Mutations at the interface of a nanobody and a PadR-family regulator

The target was a PadR-family transcriptional regulator from Acidobacteriota, possibly one domain of a larger protein. Its site was largely helical, with tyrosines and basic residues on the helices and adjoining strands and loops. The binder was a nanobody, numbered sequentially along its chain. All structures and binding outcomes were computed, not measured.

Target sequence: MEPLSEAVLFILLSLAEQPRHGYSILKDVEEMSAGRVLLSTGTLYGALRRLLEDRWIERVKQQDTTRGKVAYRLTGSGLTRVQHEMERMKHITRLARVRVAAKEA

Starting nanobody: QVQLQESGGGLVQPGGSLRLSCIASGRTISDGSMGWFRQVPGKERTFVSGIYWSDGETYYVNSVKGRFTISRDRAKNTVYLQMNSLKPEDTAVYYCAAMDSDELKDYWGQGTQVTVSS

Predicted complex (target, then binder):
Amino acid sequence: MEPLSEAVLFILLSLAEQPRHGYSILKDVEEMSAGRVLLSTGTLYGALRRLLEDRWIERVKQQDTTRGKVAYRLTGSGLTRVQHEMERMKHITRLARVRVAAKEA
Amino acid sequence: QVQLQESGGGLVQPGGSLRLSCIASGRTISDGSMGWFRQVPGKERTFVSGIYWSDGETYYVNSVKGRFTISRDRAKNTVYLQMNSLKPEDTAVYYCAAMDSDELKDYWGQGTQVTVSS
């Protein structure tokens, strides 16, 4: 399984906090990344399409709400995928600390 | 098919104002949202502001909050971006976008140049 792109990881993290609409995701990703990740709508919607197909996120159906304002939330399998990515990053960080410390010695 | 036409760009001094308009034609936008993105040469297109068509909820990137106001006129299928207190860093090509949230498709205009210079 390929590592998550930085954009996809931030999208999933944004949805792990709470369900969000598309523009809310764009804004939250910019804030979490300190401006390093700026999503276009094409990038966002391409990612959302793939995440929906993989069933890592799902649409939130709102009964009395505004037609055309779709929210998304993280599924149980999406949470598992994020946790797996966190474990991968923890491993990389541990390796980096060892290798960087050896170089500095 | 949705066709978008921007207008209202131009040259303005720092501290000045411009109002961008984007008229949608073809299929009526009834679902989703419209918004504005901007692009500086050599960089990717970035989000500026958006509005949900149905309820009018608005979003802004932090760098334009308090200076830019997005609005919509549903009868005219038009979205506006009122840009006040313009700064040189606002110089960019501004693109109107329409997003169909059901199909996850976006539509783009041709862009309008905004130049903020003394």
């Amino acid at each position: 399984m390929e590592p998550l792109s930085e954009a996809v990881l931030f999208i999933l993290l944004s949805l792990a906090e709470q369900p969000r609409h598309g523009y809310s995701i764009l804004k939250d990703v910019e804030e979490m990344s300190a401006g390093r990740v700026l999503l276009s709508t094409g990038t966002l919607y391409g990612a959302l399409r793939r995440l929906l197909e993989d069933r890592w996120i799902e649409r939130v159906k709102q009964q009395d709400t505004t037609r055309g304002k779709v929210a998304y939330r993280l599924t149980g399998s999406g949470l598992t995928r994020v946790q797996h990515e966190m474990e991968r990053m923890k491993h990389i960080t541990r390796l980096a600390r060892v290798r960087v410390a050896a170089k500095e010695a | 098919q949705v066709q978008l036409q921007e207008s209202g760009g131009g040259l303005v001094q720092p501290g000045g104002s411009l109002r961008l308009s984007c008229i949608a034609s073809g299929r009526t936008i009834s679902d989703g949202s419209m918004g504005w993105f901007r692009q500086v040469p050599g960089k990717e297109r970035t989000f500026v502001s958006g509005i949900y068509w149905s309820d009018g909820e608005t979003y802004y990137v932090n760098s334009v909050k308090g200076r830019f106001t997005i609005s919509r006129d549903r009868a005219k299928n038009t979205v506006y971006l009122q840009m006040n207190s313009l700064k040189p860093e606002d110089t960019a090509v501004y693109y109107c976008a329409a997003m169909d949230s059901d199909e996850l498709k976006d539509y783009w205009g041709q862009g309008t140049q905004v130049t903020v210079s003394s």

Each design was compared with the parent sequence, the best obtained up to that point. Mutations always refer to the nanobody.

(1) Introduced into the parent sequence, p.Asp106Asn impaired predicted binding. In CDR3, Asp106 had hydrogen-bonded to target Thr41 and the backbone of target Gly42, whereas the variant had no reliable pose. Asparagine is similar in shape but neutral, suggesting that the charge mattered in this background.

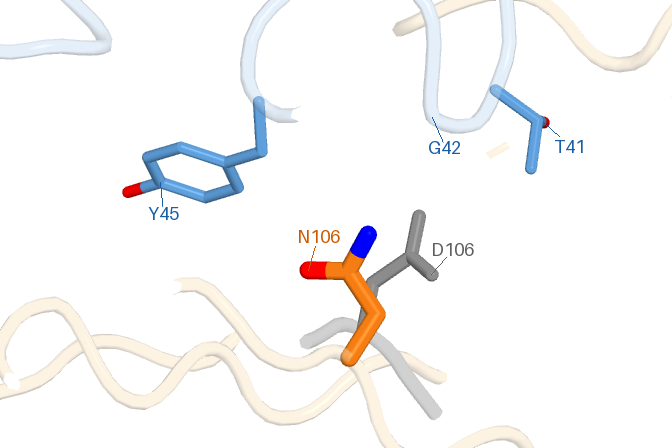
p.Asp106Asn near target Thr41, Gly42 and Tyr45, with the old side chain gray, the new one orange and target residues blue. In every panel, a dashed line is a polar contact in that particular model; some don't hold up in repeat predictions, and the text doesn't count them.

(2) In the computational screen, p.Asp31Glu + p.Gly50Pro + p.Ser54Asp was predicted to weaken binding. Asp31 in CDR1 had rested against target Gly68. In CDR2, Gly50 had grazed target Tyr23, and Ser54 had hydrogen-bonded to the backbone of target Arg67. No dependable complex emerged, and the loss could not be assigned to one mutation.

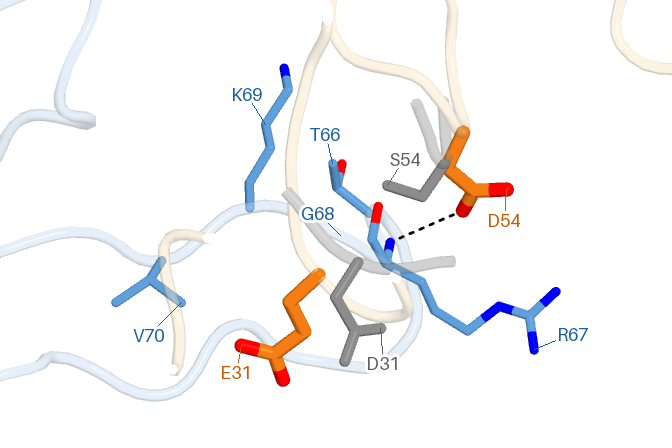
p.Ser54Asp and p.Asp31Glu beside target residues Thr66 to Val70.

(3) When p.Asp55Pro was introduced, predicted affinity fell. Asp55 in CDR2 had lain against target Thr66 and formed a salt bridge with target Lys69. Proline cannot pair with lysine and constrains the backbone, either of which could explain the uncertain placement of this variant.

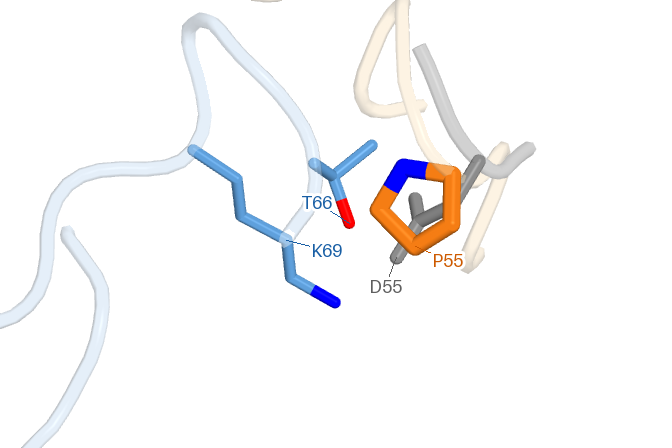
p.Asp55Pro overlaid on the earlier pose, with target Thr66 and Lys69.

(4) The mutation p.Tyr59Ile was expected to strengthen binding. Like the tyrosine, Ile59 in CDR2 contacted target Tyr23 and Ser24, but it also reached Lys27. In the framework, Phe37 gained contact with target Leu26, Trp108 met target Thr41, and Asn62 hydrogen-bonded to target Glu31. The smaller, branched side chain may have let the nanobody settle closer to the helix. This design became the parent sequence.

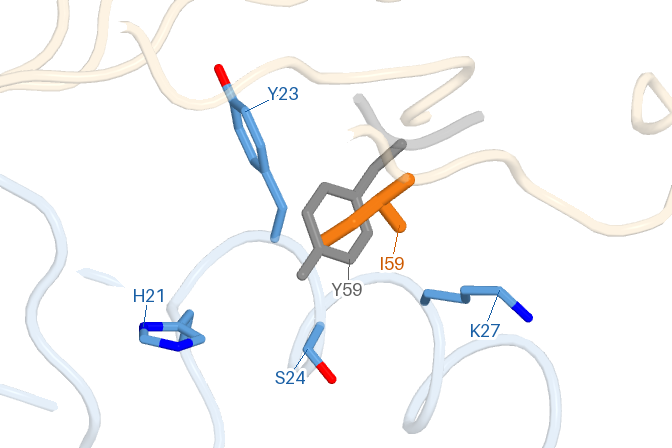
p.Tyr59Ile with target His21, Tyr23, Ser24 and Lys27.

(5) Comparison of p.Gly50Ile with the parent sequence gave the parent a large predicted advantage. Gly50 had lain just within reach of target Tyr23, and the variant could not be placed reliably. Together with the earlier proline-containing design, this suggested little room for a side chain here.

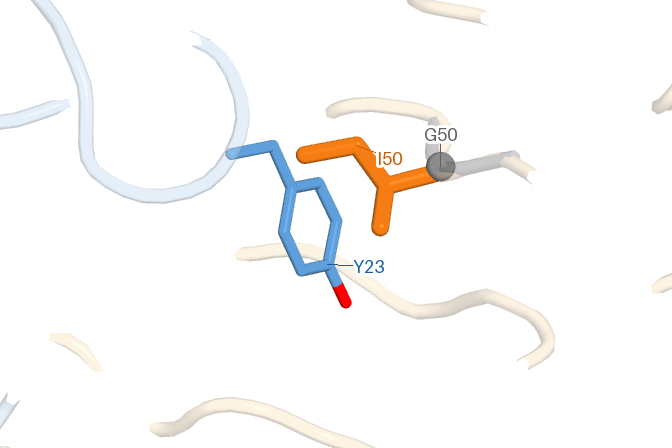
p.Gly50Ile overlaid on the earlier pose, with target Tyr23.

(6) Substituted into the parent sequence, p.Ser33Pro improved predicted binding. This CDR1 position contacted target Tyr23 both before and after, while nanobody Asn62 gained packing against target Glu31, and Asp106 against target Tyr45. Proline stacks well on aromatic rings and may also have steadied the loop. The mutation was carried forward alongside Ile59.

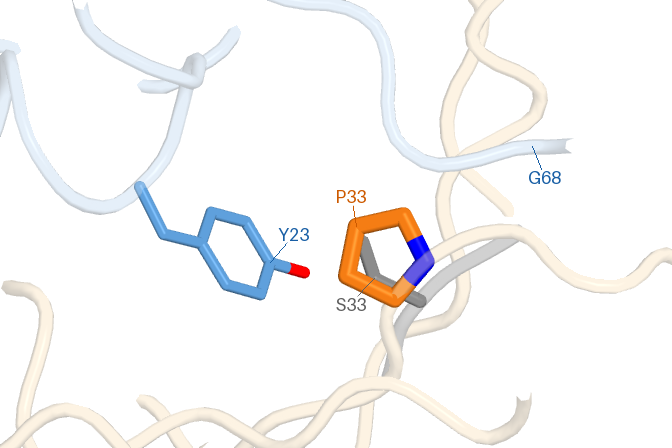
p.Ser33Pro with target Tyr23 and Gly68.

(7) In the screen, p.Pro33Thr + p.Gly35Glu + p.Gly50Asp was predicted to weaken binding greatly. Pro33 had rested on target Tyr23, which Gly35 in CDR1 and Gly50 only brushed. No credible pose remained. Crowding acidic side chains around the ring was a plausible cause, although the mutations were not separated.

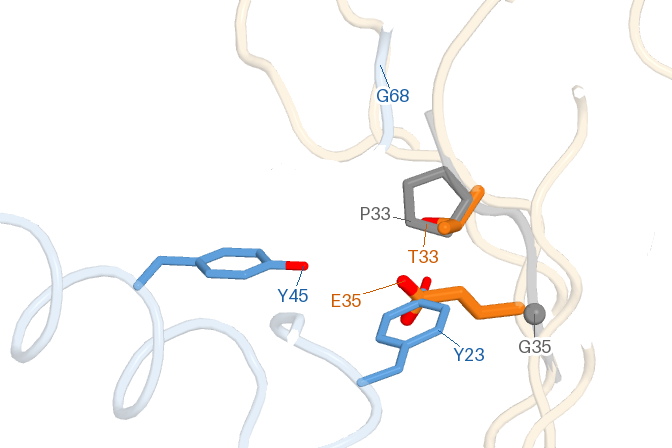
p.Pro33Thr and p.Gly35Glu overlaid on the earlier pose, with target Tyr23, Tyr45 and Gly68.

(8) When p.Asp31Ser was introduced, predicted affinity stayed about the same. In the parent sequence, Asp31 only skimmed target Arg67 and Gly68, and Ser31 was similarly peripheral to target Gly68, Lys69 and Val70. The acidic group apparently contributed little, and the parent was retained.

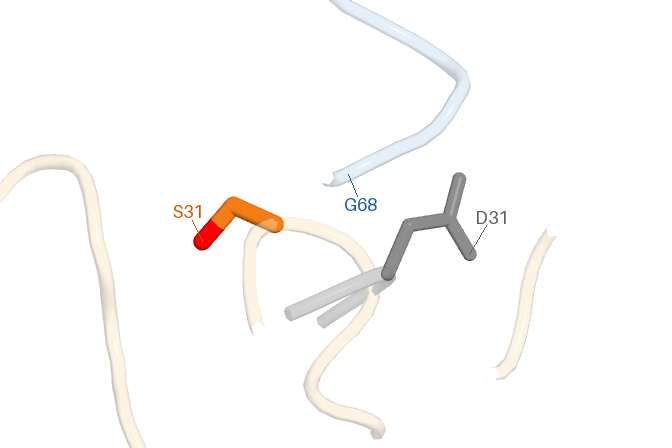
p.Asp31Ser near target Gly68, with the old nanobody overlaid on the new pose.

(9) The mutation p.Asp106Ser was expected to weaken binding substantially. Asp106 had packed against and hydrogen-bonded to target Thr41 and Tyr45, and the variant lacked a trustworthy pose. As with asparagine, a neutral polar group seemed insufficient when nothing else replaced the carboxylate.

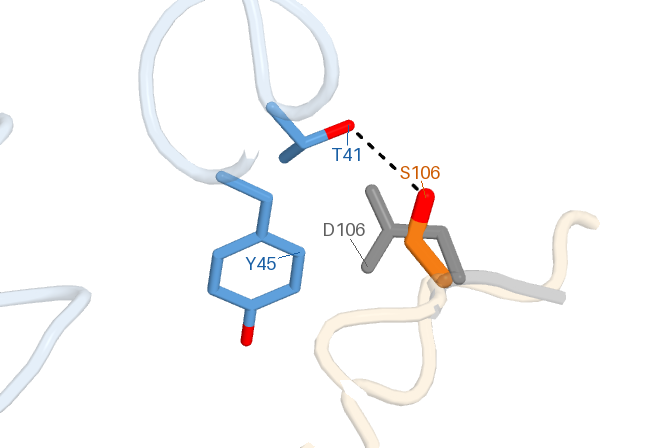
p.Asp106Ser with target Thr41 and Tyr45.

(10) Between p.Leu104Ala and the parent sequence, the predictions strongly favored the parent. Leu104 in CDR3 had nestled against target Tyr45, Leu48 and Arg49, with a backbone hydrogen bond to Arg49. The variant's placement was unresolved. Alanine could in principle keep that bond, so the lost hydrophobic bulk was the likelier cause.

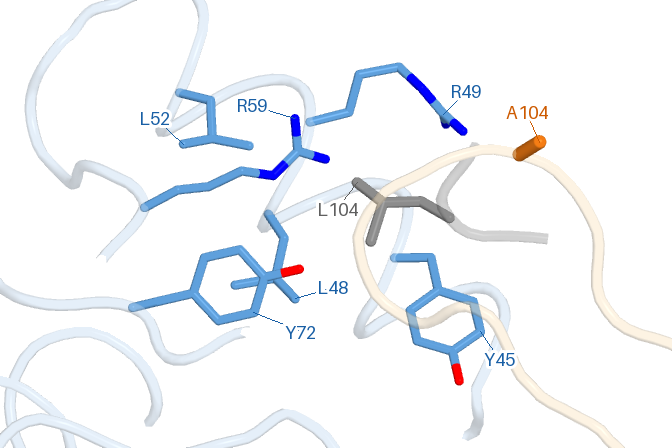
p.Leu104Ala overlaid on the earlier pose, with target residues including Tyr45, Leu48 and Arg49.

(11) Introduced into the parent sequence, p.Ile59Tyr + p.Leu104Gly + p.Asp106Ser severely impaired predicted binding. It reversed the isoleucine substitution beside target Lys27, removed the leucine from target Tyr45, Leu48 and Arg49, and took the carboxylate from target Thr41 and Tyr45. No reliable complex formed in the model, consistent with the earlier single mutations at these positions.

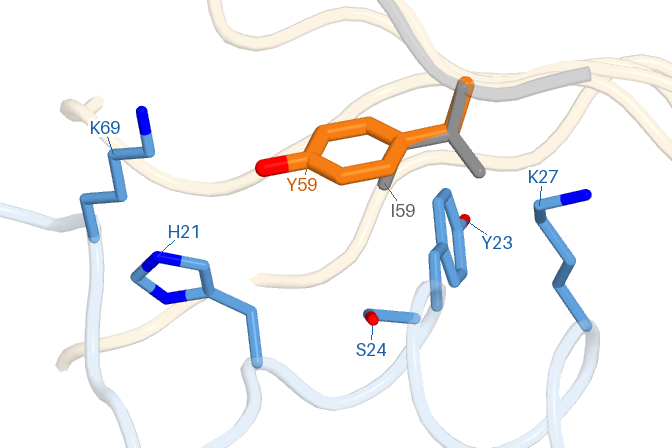
p.Ile59Tyr overlaid on the earlier pose, with target residues including Tyr23, Ser24 and Lys27.

(12) In the screen, p.Asp106Arg was predicted to weaken binding sharply. A long, positive side chain replaced the short acid bonded to target Thr41 and Tyr45, and the pose became uncertain. Arginine may have been too large, and like asparagine and serine it left this patch without its negative charge.

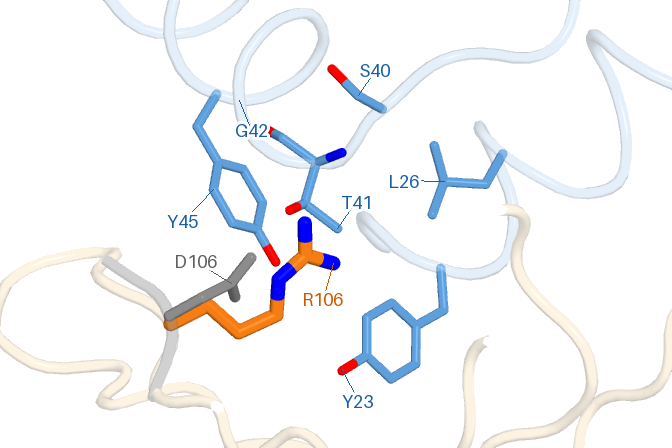
p.Asp106Arg overlaid on the earlier pose, with target residues including Thr41, Gly42 and Tyr45.

(13) When p.Gly35Leu was introduced, predicted affinity fell steeply. Gly35 had made only marginal contact with target Tyr23, yet the variant had no convincing pose. As at position 50, glycine probably left space needed by the target ring or by the nanobody's own fold.

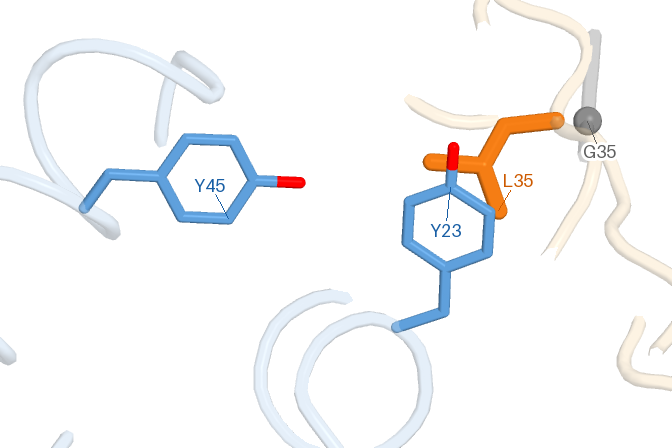
p.Gly35Leu overlaid on the earlier pose, with target Tyr23 and Tyr45.

(14) The mutation p.Glu57Trp was expected to weaken binding considerably. Glu57 in CDR2 had formed a salt bridge with target Lys69, and the variant could not be positioned with confidence. The bulky, neutral ring apparently did not compensate for the charge pair, echoing the loss at position 55.

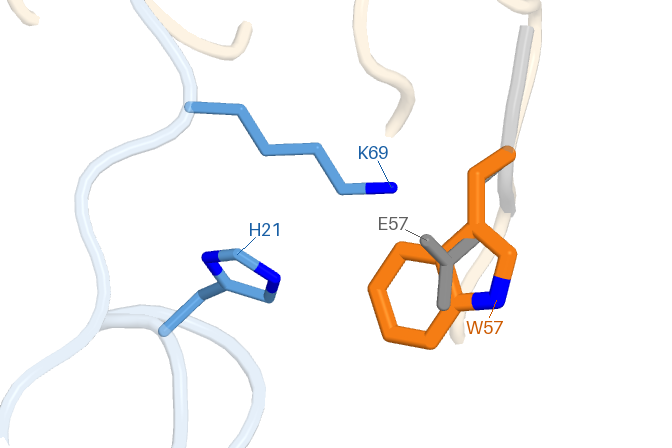
p.Glu57Trp overlaid on the earlier pose, with target His21 and Lys69.

(15) Comparison of p.Asp31Ser + p.Met99Glu + p.Asp106Ser with the parent sequence gave the variant a large predicted advantage. In CDR3, Met99 had rested on target Tyr45, whereas Glu99 hydrogen-bonded to target Tyr23 and Tyr45 and packed against Tyr23. Ser106 kept the bond to target Thr41 but not to Tyr45, and Ser31 formed a backbone-to-backbone hydrogen bond with target Gly68.

Individually, p.Asp31Ser had made little difference and p.Asp106Ser had been strongly unfavorable. Glu99 may therefore have taken over the role of the carboxylate, from a position that reached both tyrosines. It was never tested alone, however, so the gain belonged to the combination. All three mutations were carried forward.

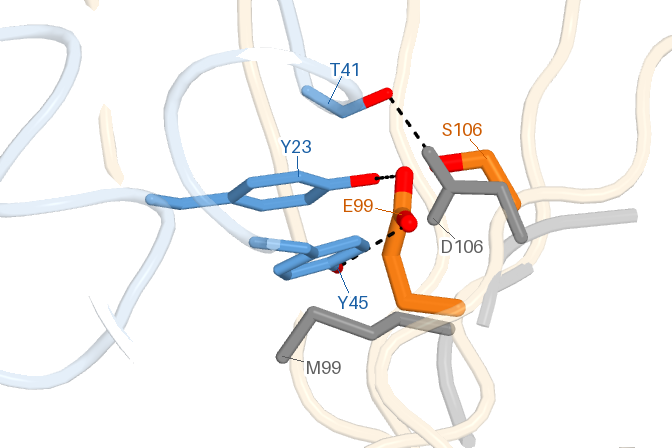
p.Met99Glu and p.Asp106Ser with target Tyr23, Thr41 and Tyr45.

(16) Substituted into the new parent sequence, p.Glu57Ala + p.Glu99Asp + p.Leu104Gly greatly impaired predicted binding. It removed a salt bridge to target Lys69, shortened the acid bridging target Tyr23 and Tyr45, and deleted the side chain lying on target Tyr45 and Arg49. No dependable pose was obtained. Because other mutations at positions 57 and 104 had been damaging alone, the effect of Asp99 remained unknown.

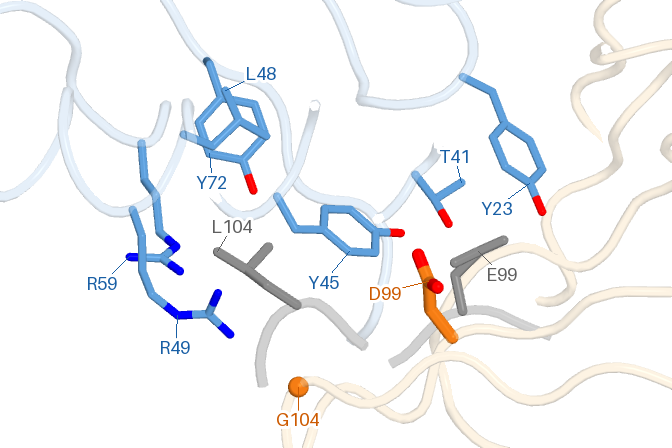
p.Leu104Gly and p.Glu99Asp overlaid on the earlier pose, with target residues including Tyr23, Tyr45, Leu48 and Arg49.

Design 15 was the best overall, carrying p.Asp31Ser + p.Ser33Pro + p.Tyr59Ile + p.Met99Glu + p.Asp106Ser. Its interface was modelled with confidence, and its predicted binding was far better than that of the starting nanobody.

Final nanobody: QVQLQESGGGLVQPGGSLRLSCIASGRTISSGPMGWFRQVPGKERTFVSGIYWSDGETIYVNSVKGRFTISRDRAKNTVYLQMNSLKPEDTAVYYCAAEDSDELKSYWGQGTQVTVSS

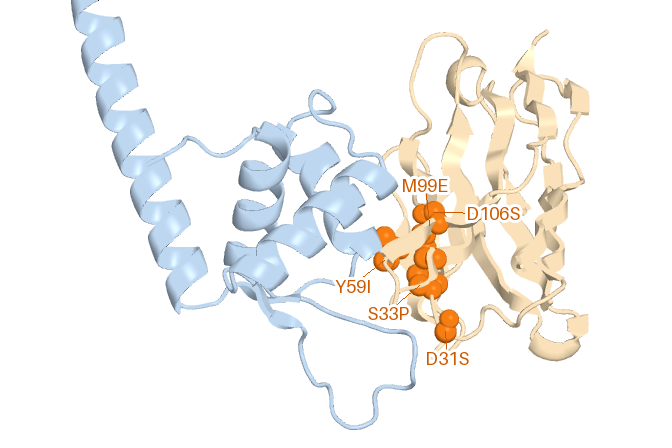
The final complex, with the target pale blue, the nanobody pale orange and side chains differing from the start as orange spheres.

Overall, the predictions favored enclosing target Tyr23 with compact nonpolar residues, Pro33 and Ile59, alongside the framework's Phe37 and Phe47, which were not varied. They favored acids at positions 55 and 57 facing target Lys69, and a leucine-sized hydrophobic group at 104 against target Tyr45 and Arg49. They also favored a CDR3 carboxylate near target Tyr45, with the best design pairing Glu99 with a small hydroxyl at 106 for target Thr41. The changes to avoid were adding side chains at Gly35 or Gly50, trimming Leu104, breaking either Lys69 salt bridge, and removing Asp106 without supplying an acid nearby.